A nanobody against an archaeal HAD family hydrolase

The nanobody covers a patch of short helices and connecting loops near the N-terminal end of its target, a HAD family hydrolase from Candidatus Micrarchaeota. This surface mixes aromatic and aliphatic side chains with acidic ones and some exposed backbone. Nothing here is tested at the bench: all structures and effects on binding are computed predictions.

Target sequence: MRFKAVLFDWDGTLYDSIDTSFKIYGELFKKYANLNLTCDYFRETFIVNYHKYYAMHGIPENKWEEVDNHWLKRFHEMEGEIHLFAGVKEMLKEIYEKKIRIGLVSNGTGGRIKKEMRKNVIYDYFTAVITDDEIKDFKPNPIGVQEALKAIKVEASDALYVGDMLEDVQAGKNAGTSTAAVTWGAHSLERLRPAKPDYILNSVPELLKFL

Starting nanobody: EVQLVESGGGLVQAGDSLRLSCTASGRTSSIKTMAWFRQAPGKEREFVSVIVLKFGITDYADSVRGRFSISADSAKNTVYLQMNSLKPEDTAVYYCAVSDEYVLSKYLLGKLYDHWGQGTQVTVSS

Folding the sequences together gives this model.
């Protein structure tokens, strides 16, 4: 067995939510910054630290909580159309049946993410779920990956961290894990390649080949 | 390293136009955003205009919207600020700034800009 644990990001890695998120950012930046920005702009420019992203677009810190709440409300209204990427549930089941421990590491809102995991009936596959409930620092800070590894009781050198953004790859490397980048999420292969992930995955089932 | 050189400043009368230029040299391939700021005597430096080069997206401070226009010539590594209908209140040192990040803030965020020019004086007499 090559890895004792696999750690995943959520949005854009397991959960097919990025297009919805970018539509909502378009609404938010129009309302709070008077900017008319497109999904193509967001796809090219989006970063994990969404509070820094607000600041980059002229939303002052005293509005961040209000903007976060607005995002969550809009996301909830649209959630009926959002699903796991095809094959994710089956992949998680296979990893679980191989006795490989599974963790989640996300900077997203814990209440939302845990609810989404339970709705899709995958929560119980995970030994650790680390969200904004547990950590304050954004990727590429490795703290979330480290907390997940601690909870799973697996050494970083025996773990694989899987994500869709440059910062995911950097967080895994900073924590000492092996890293896999998926091409179906927020960041293009062009953005991912300079972070030098150990693996590049073009489809969900492809992950199983490395386990 | 990036060096920025502003030019085009001077003394003009209210109602006149002036065109500022800023030419970047050195390691320019990572520049994503170029902006103009200004600082009047005794006042804090303030945002004037910004352009995101890849997308051609621009924004302006409310005080200059409709009068100033920002543009870029990527072949010359140069950004321009066309200033029309100048007012005495526009009197300031104008600074060019660049960022390796996508920045569209009208808010006071000069901290997001990596390199700055020396500035060029614009004086508008009444």
């Amino acid at each position: 067995m090559r890895f004792k644990a696999v750690l995943f990001d959520w949005d854009g890695t397991l959960y097919d939510s990025i297009d919805t998120s970018f539509k909502i950012y378009g609404e938010l930046f129009k309302k709070y910054a008077n900017l008319n920005l497109t999904c193509d702009y967001f796809r090219e420019t989006f970063i994990v630290n969404y509070h820094k992203y607000y600041a980059m677009h002229g939303i002052p810190e005293n509005k961040w909580e209000e903007v976060d709440n607005h995002w969550l409300k809009r996301f909830h209204e649209m959630e009926g159309e959002i699903h796991l990427f095809a094959g994710v549930k089956e992949m998680l089941k296979e990893i679980y049946e191989k006795k490989i421990r599974i963790g989640l590491v996300s900077n997203g809102t814990g209440g939302r993410i845990k609810k989404e995991m339970r709705k899709n009936v995958i929560y119980d596959y995970f030994t650790a779920v680390i969200t904004d409930d547990e950590i304050k620092d954004f990727k590429p800070n490795p703290i979330g990956v480290q907390e997940a590894l601690k909870a799973i009781k697996v050494e970083a050198s025996d773990a694989l961290y899987v994500g869709d953004m440059l910062e995911d790859v950097q967080a895994g490397k900073n924590a000492g894990t092996s890293t896999a980048a998926v091409t179906w999420g927020a960041h293009s292969l062009e953005r991912l390649r300079p972070a030098k992930p150990d693996y590049i995955l073009n489809s969900v089932p492809e992950l199983l080949k490395f386990l | 390293e990036v060096q920025l050189v502003e030019s085009g400043g001077g003394l003009v009368q209210a109602g006149d136009s002036l065109r500022l230029s800023c030419t970047a040299s050195g390691r320019t391939s990572s520049i994503k955003t170029m902006a103009w700021f200004r600082q009047a005597p005794g006042k804090e430096r303030e945002f004037v205009s910004v352009i995101v080069l890849k997308f051609g997206i621009t924004d302006y401070a409310d005080s200059v919207r409709g009068r100033f226009s920002i543009s870029a010539d990527s072949a010359k590594n140069t950004v321009y600020l066309q200033m029309n209908s100048l007012k005495p209140e526009d009197t300031a040192v104008y600074y060019c700034a660049v960022s390796d990040e996508y920045v569209l803030s009208k808010y006071l965020l000069g901290k997001l800009y990596d390199h700055w020019g020396q500035g060029t004086q614009v004086t508008v007499s009444s």

Residues are numbered sequentially along each chain, not by an antibody scheme. At the start, the binder's CDR2 sets Phe55 and Ile57 against target Tyr41, with Ile57 also reaching Leu37, while binder Lys54 forms a salt bridge with target Glu44. In CDR3, Tyr102 hydrogen-bonds to that glutamate, Leu104 and Ser105 make backbone hydrogen bonds with target Met56, and Glu101 pairs with target Lys52. Each mutant is made from the best design so far, called the template, and compared with it.

The first mutant, Phe55Arg+Tyr102Glu, underperforms badly in silico, and no reliable pose emerges. In the template, binder Phe55 lies against target Tyr41 and Glu44, and binder Tyr102 against Glu44 and Thr45. Both rings give way to flexible charged chains, and the new glutamate would sit near the target's own. Lost packing and charge repulsion are both plausible causes.

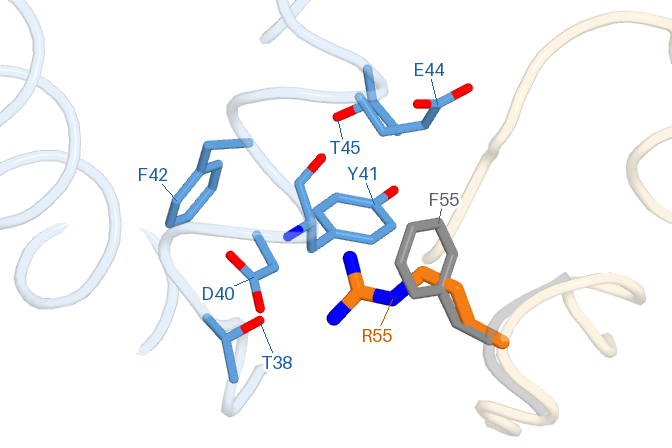
Phe55Arg, laid onto the template's pose, near target Asp40, Tyr41, Glu44 and Thr45, with the old side chain gray, the new one orange and target residues blue. Each close-up shows one of several predicted models, with close polar atoms joined by dashes; the discussion ignores those that don't recur across predictions.

Leu53Pro+Leu112Ala outperforms the template in silico and takes its place. Binder position 53, in CDR2, has no lasting contact with the target as either residue, and the small Ala112 gives up the contact that Leu112 makes with target Met56. The contacts therefore do not explain the gain. Proline restricts the backbone and might steady CDR2, but neither edit is tested alone.

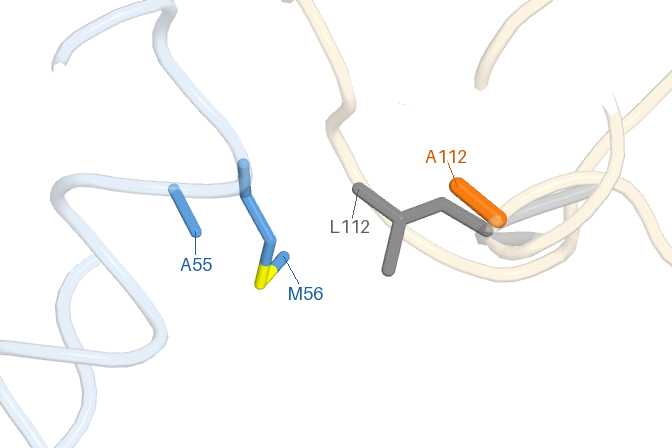
Leu112Ala beside target Ala55 and Met56.

With Ser99Ile+Gly110Leu, the design underperforms by a wide margin in silico and cannot be placed with confidence. Neither CDR3 position touches the target consistently in the template. Both edits put bulk where there was little, so the trouble may lie in how the loop folds against the nanobody itself.

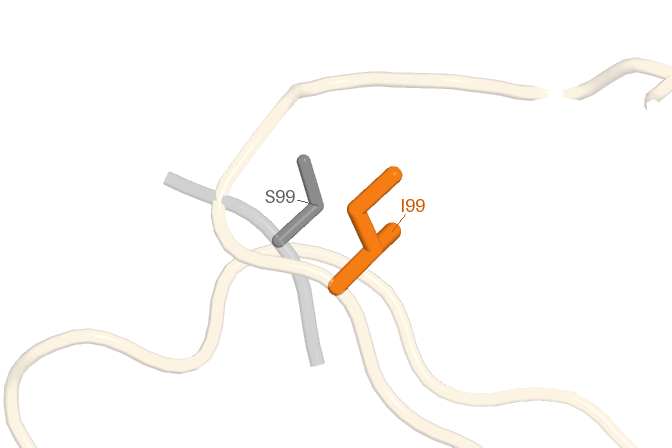
Ser99Ile, with no target residue near enough to draw.

Ile57Leu+Tyr107Gly underperforms in silico and is set aside. Binder Ile57 spans target Leu37 and Tyr41, whereas leucine, which branches farther from the backbone, keeps only Tyr41. Glycine at binder position 107 loses the tyrosine's contacts with target Gly58 and Pro60, and binder Tyr102 also stops packing against target Glu44. Thinner packing is a reasonable explanation, though the cost cannot be divided between the edits.

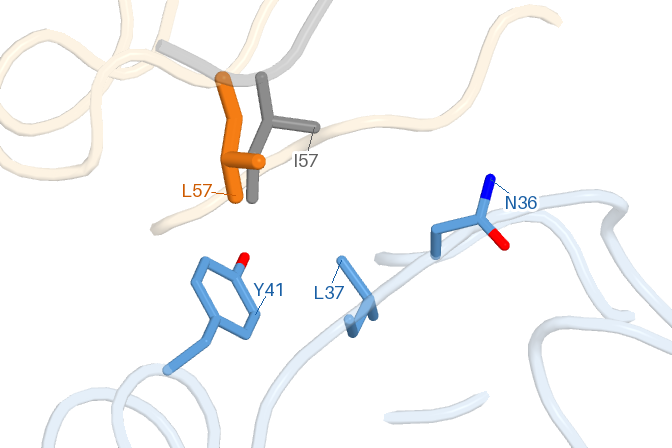
Ile57Leu with target Asn36, Leu37 and Tyr41.

Next comes Val103Ile+Gly110Leu+Tyr113Met, which outperforms the template in silico and is carried forward. Binder Val103 only grazes target Met56, while the longer isoleucine rests against it, a good match for methionine's nonpolar side chain. Binder positions 110 and 113 remain without steady contacts. Elsewhere, binder Phe55 gains target Asp40 and binder Tyr107 leaves target Gly58. Ile103 is the likeliest contributor, but it is not isolated. Since Leu110 is tolerated here, Ser99Ile becomes the main suspect in the earlier pairing.

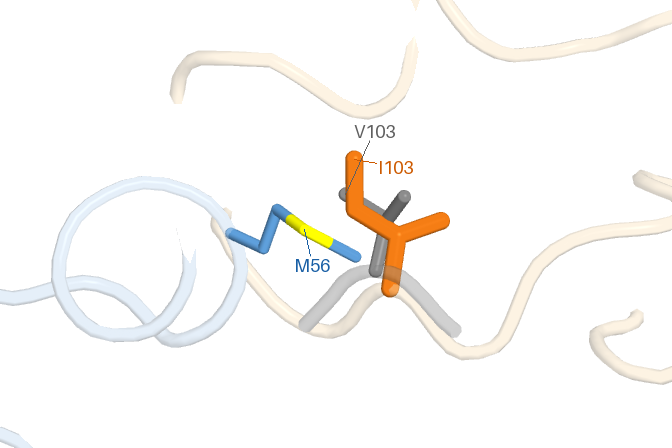
Val103Ile next to target Met56.

In silico, Ile57Tyr+Tyr102Leu falls far below the new template, leaving no trustworthy pose. Binder Tyr102 by now packs against target Tyr41, Glu44 and Thr45, and leucine offers neither its flat face nor its hydroxyl. Tyrosine at binder position 57 may also be too large for the spot between target Leu37 and Tyr41. Either edit could be responsible.

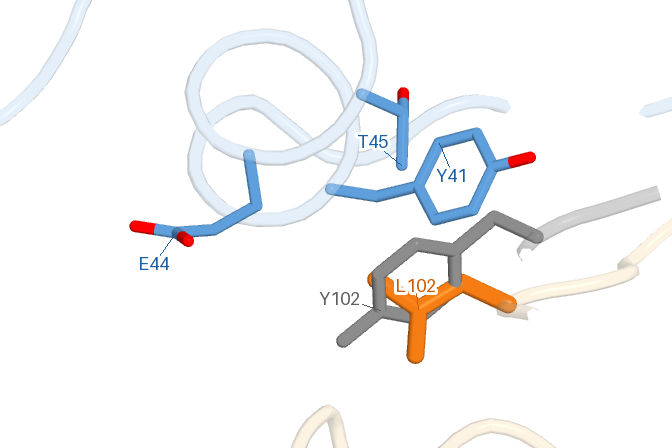
Tyr102Leu with target Tyr41, Glu44 and Thr45.

Thr58Trp+Leu108Arg underperforms severely in silico, and its placement is uncertain. In the template, binder Leu108 touches target Ala55, a small nonpolar partner with nothing to offer arginine's charge. Binder Thr58 makes no steady contact, but a tryptophan there could disturb the neighbouring part of CDR2, which does.

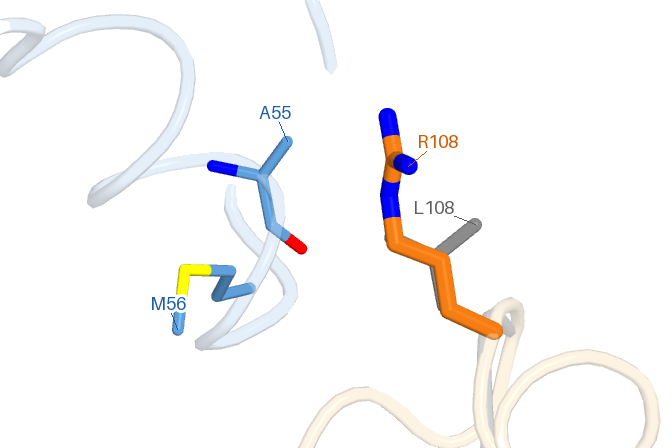
Leu108Arg near target Ala55 and Met56.

The triple mutant Lys54Phe+Tyr102His+Leu108Phe underperforms heavily in silico, with no dependable pose. Phenylalanine cannot replace the salt bridge from binder Lys54 to target Glu44. Histidine keeps a ring at binder position 102, but a smaller, more polar one for covering target Tyr41, Glu44 and Thr45. Binder Phe108 also brings a rigid ring to where leucine meets target Ala55. With three contacting residues changed together, no single cause can be assigned.

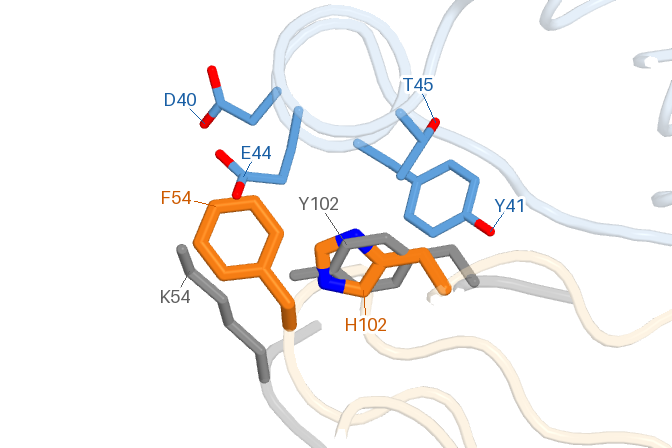
Tyr102His and Lys54Phe, laid onto the template's pose, with target Asp40, Tyr41, Glu44 and Thr45.

For Phe55Arg+Leu108Thr, the result in silico is far worse than the template, and the complex is not convincingly modelled. Arginine might seem suited to target Asp40 and Glu44, but binder Phe55 packs against both of them and against Tyr41. Acidic side chains have nonpolar stems that a ring can cover. Both mutants carrying Arg55 fare poorly, which suggests that this packing matters more than added charge. Still, each has a second edit, and here threonine shortens the binder side chain facing target Ala55.

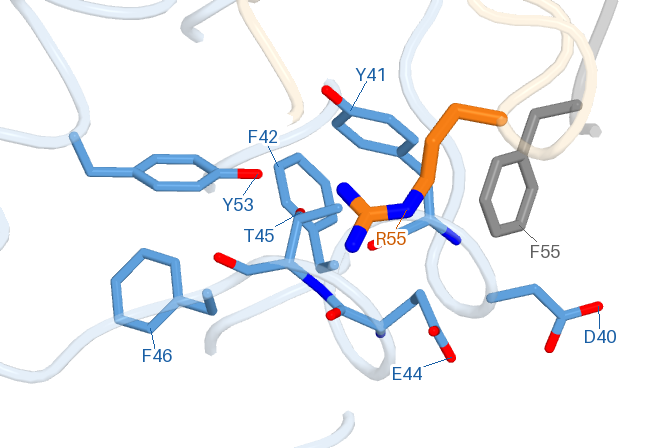
Phe55Arg, laid onto the template's pose, among target residues including Asp40, Tyr41, Glu44 and Thr45.

Ile103Thr+Tyr107Val underperforms in silico, so the template stays. Binder Thr103 makes a hydrogen bond to the backbone of target Met56 in place of isoleucine's packing, and binder Tyr102 loses its contact with target Tyr41. Binder position 107 has no steady partner before or after. A new hydrogen bond need not be a gain, since its partners must give up water to form it, and here it may not repay the lost nonpolar contact.

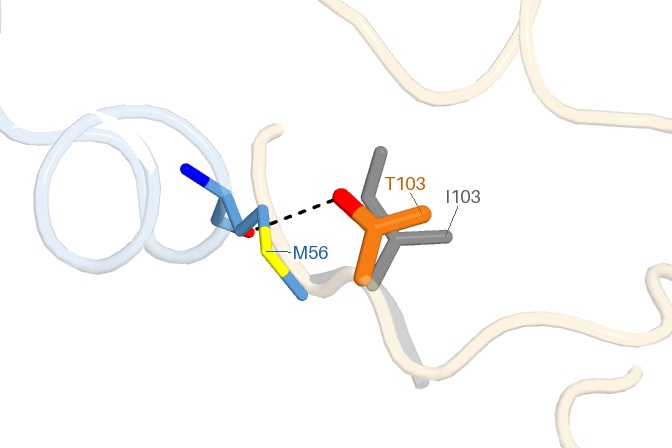
Ile103Thr beside target Met56.

Thr33Val+Tyr107Val outperforms the template in silico and replaces it. Neither binder position 33, in CDR1, nor 107 holds a steady contact before or after, so the interface offers no direct explanation. Valine has threonine's shape without the hydroxyl and may pack better within the nanobody. Val107 appears in both this mutant and the previous one, which points toward Thr103 as the liability there.

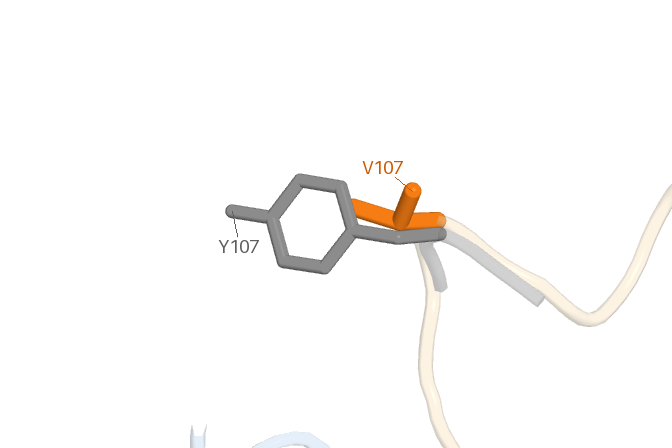
Tyr107Val, with no target residue within drawing range.

Asp59His+Leu104Tyr greatly underperforms in silico and yields no credible pose. In the template, binder Asp59 touches target Leu35. Binder Leu104 sits between target Leu35 and His57 while its backbone hydrogen-bonds to target Met56. A larger tyrosine could push the loop outward and break that backbone pairing, although the histidine may share the blame.

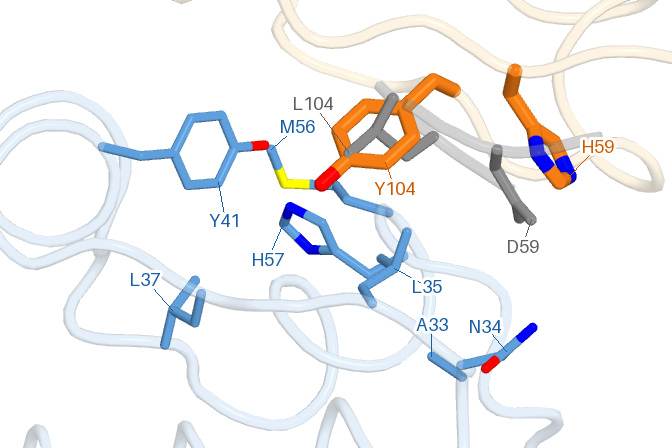
Leu104Tyr and Asp59His among target residues including Leu35, Tyr41, Met56 and His57.

Lys54Asp+Ile57Trp underperforms in silico, and the nanobody is modelled in a different pose. Binder Lys54's salt bridge to target Glu44 is gone, as is binder Ile57's packing on target Leu37 and Tyr41. Instead, Asp54 touches target Gln170 and Trp57 touches target Pro194. Charge reversal opposite a glutamate, together with a much larger ring, probably disfavors the original site. The new contacts belong to another arrangement and are no evidence of a better fit.

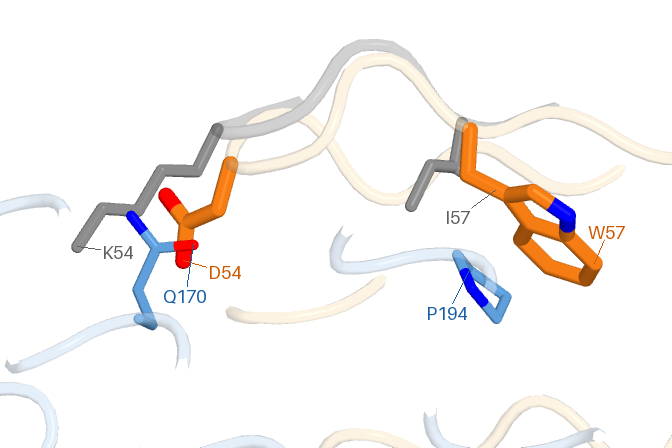
Ile57Trp and Lys54Asp, with the old binder laid onto the new pose, beside target Gln170 and Pro194.

With Val52Phe+Tyr102Ile, performance in silico drops sharply and no pose is well supported. Binder Val52 and Tyr102 both rest against target Tyr41 in the template. Phenylalanine may crowd that ring, while the compact isoleucine is unlikely to cover Tyr41, Glu44 and Thr45 as tyrosine does.

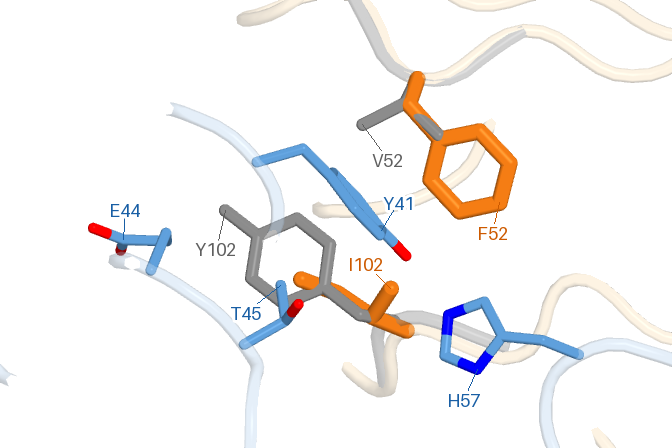
Tyr102Ile and Val52Phe, laid onto the template's pose, with target Tyr41, Glu44, Thr45 and His57.

Val52Leu+Tyr102Trp+Ser105Ile underperforms by a large margin in silico, without a settled pose. All three binder side chains grow, two of them beside target Tyr41, so crowding is a plausible cause. Binder Ser105 bonds to target Met56 through its backbone, which isoleucine could do in principle, but a branched side chain may shift the loop. Keeping position 102 aromatic is not enough in this combination.

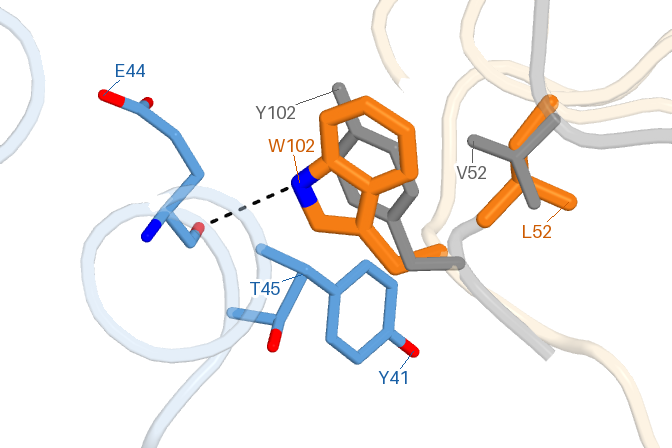
Tyr102Trp and Val52Leu with target Tyr41, Glu44 and Thr45.

The best design overall is the template reached with Thr33Val+Tyr107Val. Relative to the start it carries Thr33Val+Leu53Pro+Val103Ile+Tyr107Val+Gly110Leu+Leu112Ala+Tyr113Met. It far outperforms the starting nanobody in silico, though its predicted interface is only moderately confident.

Final nanobody: EVQLVESGGGLVQAGDSLRLSCTASGRTSSIKVMAWFRQAPGKEREFVSVIVPKFGITDYADSVRGRFSISADSAKNTVYLQMNSLKPEDTAVYYCAVSDEYILSKVLLLKAMDHWGQGTQVTVSS

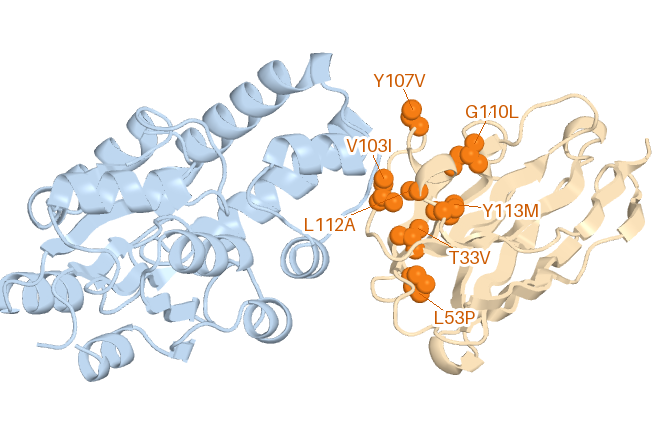
The whole final complex, with the target pale blue, the binder pale orange and the side chains that differ from the start as orange spheres.

The predictions favor a binder that surrounds target Tyr41 with closely fitted side chains: a small valine at binder position 52, phenylalanine at 55, isoleucine at 57 and tyrosine at 102. Target Glu44 is best served by the positive charge of binder Lys54, with the two rings packed alongside. At the other side of the patch, target Met56 suits a nonpolar isoleucine at binder position 103 and backbone hydrogen bonds from Leu104 and Ser105. Leu104 also fills the space by target Leu35 and His57, with binder Asp59 touching Leu35.

The predictions argue against replacing Tyr102, putting arginine at 55, removing the charge at 54, making 103 polar, or enlarging 52, 57 or 104. Changes at Leu108 and added bulk at Ser99 also appear only in poor mutants. Because every edit comes with others, these are patterns rather than isolated effects. The favored designs keep the central side chains intact and vary the positions around them, most of which make no steady contact with the target in the final model.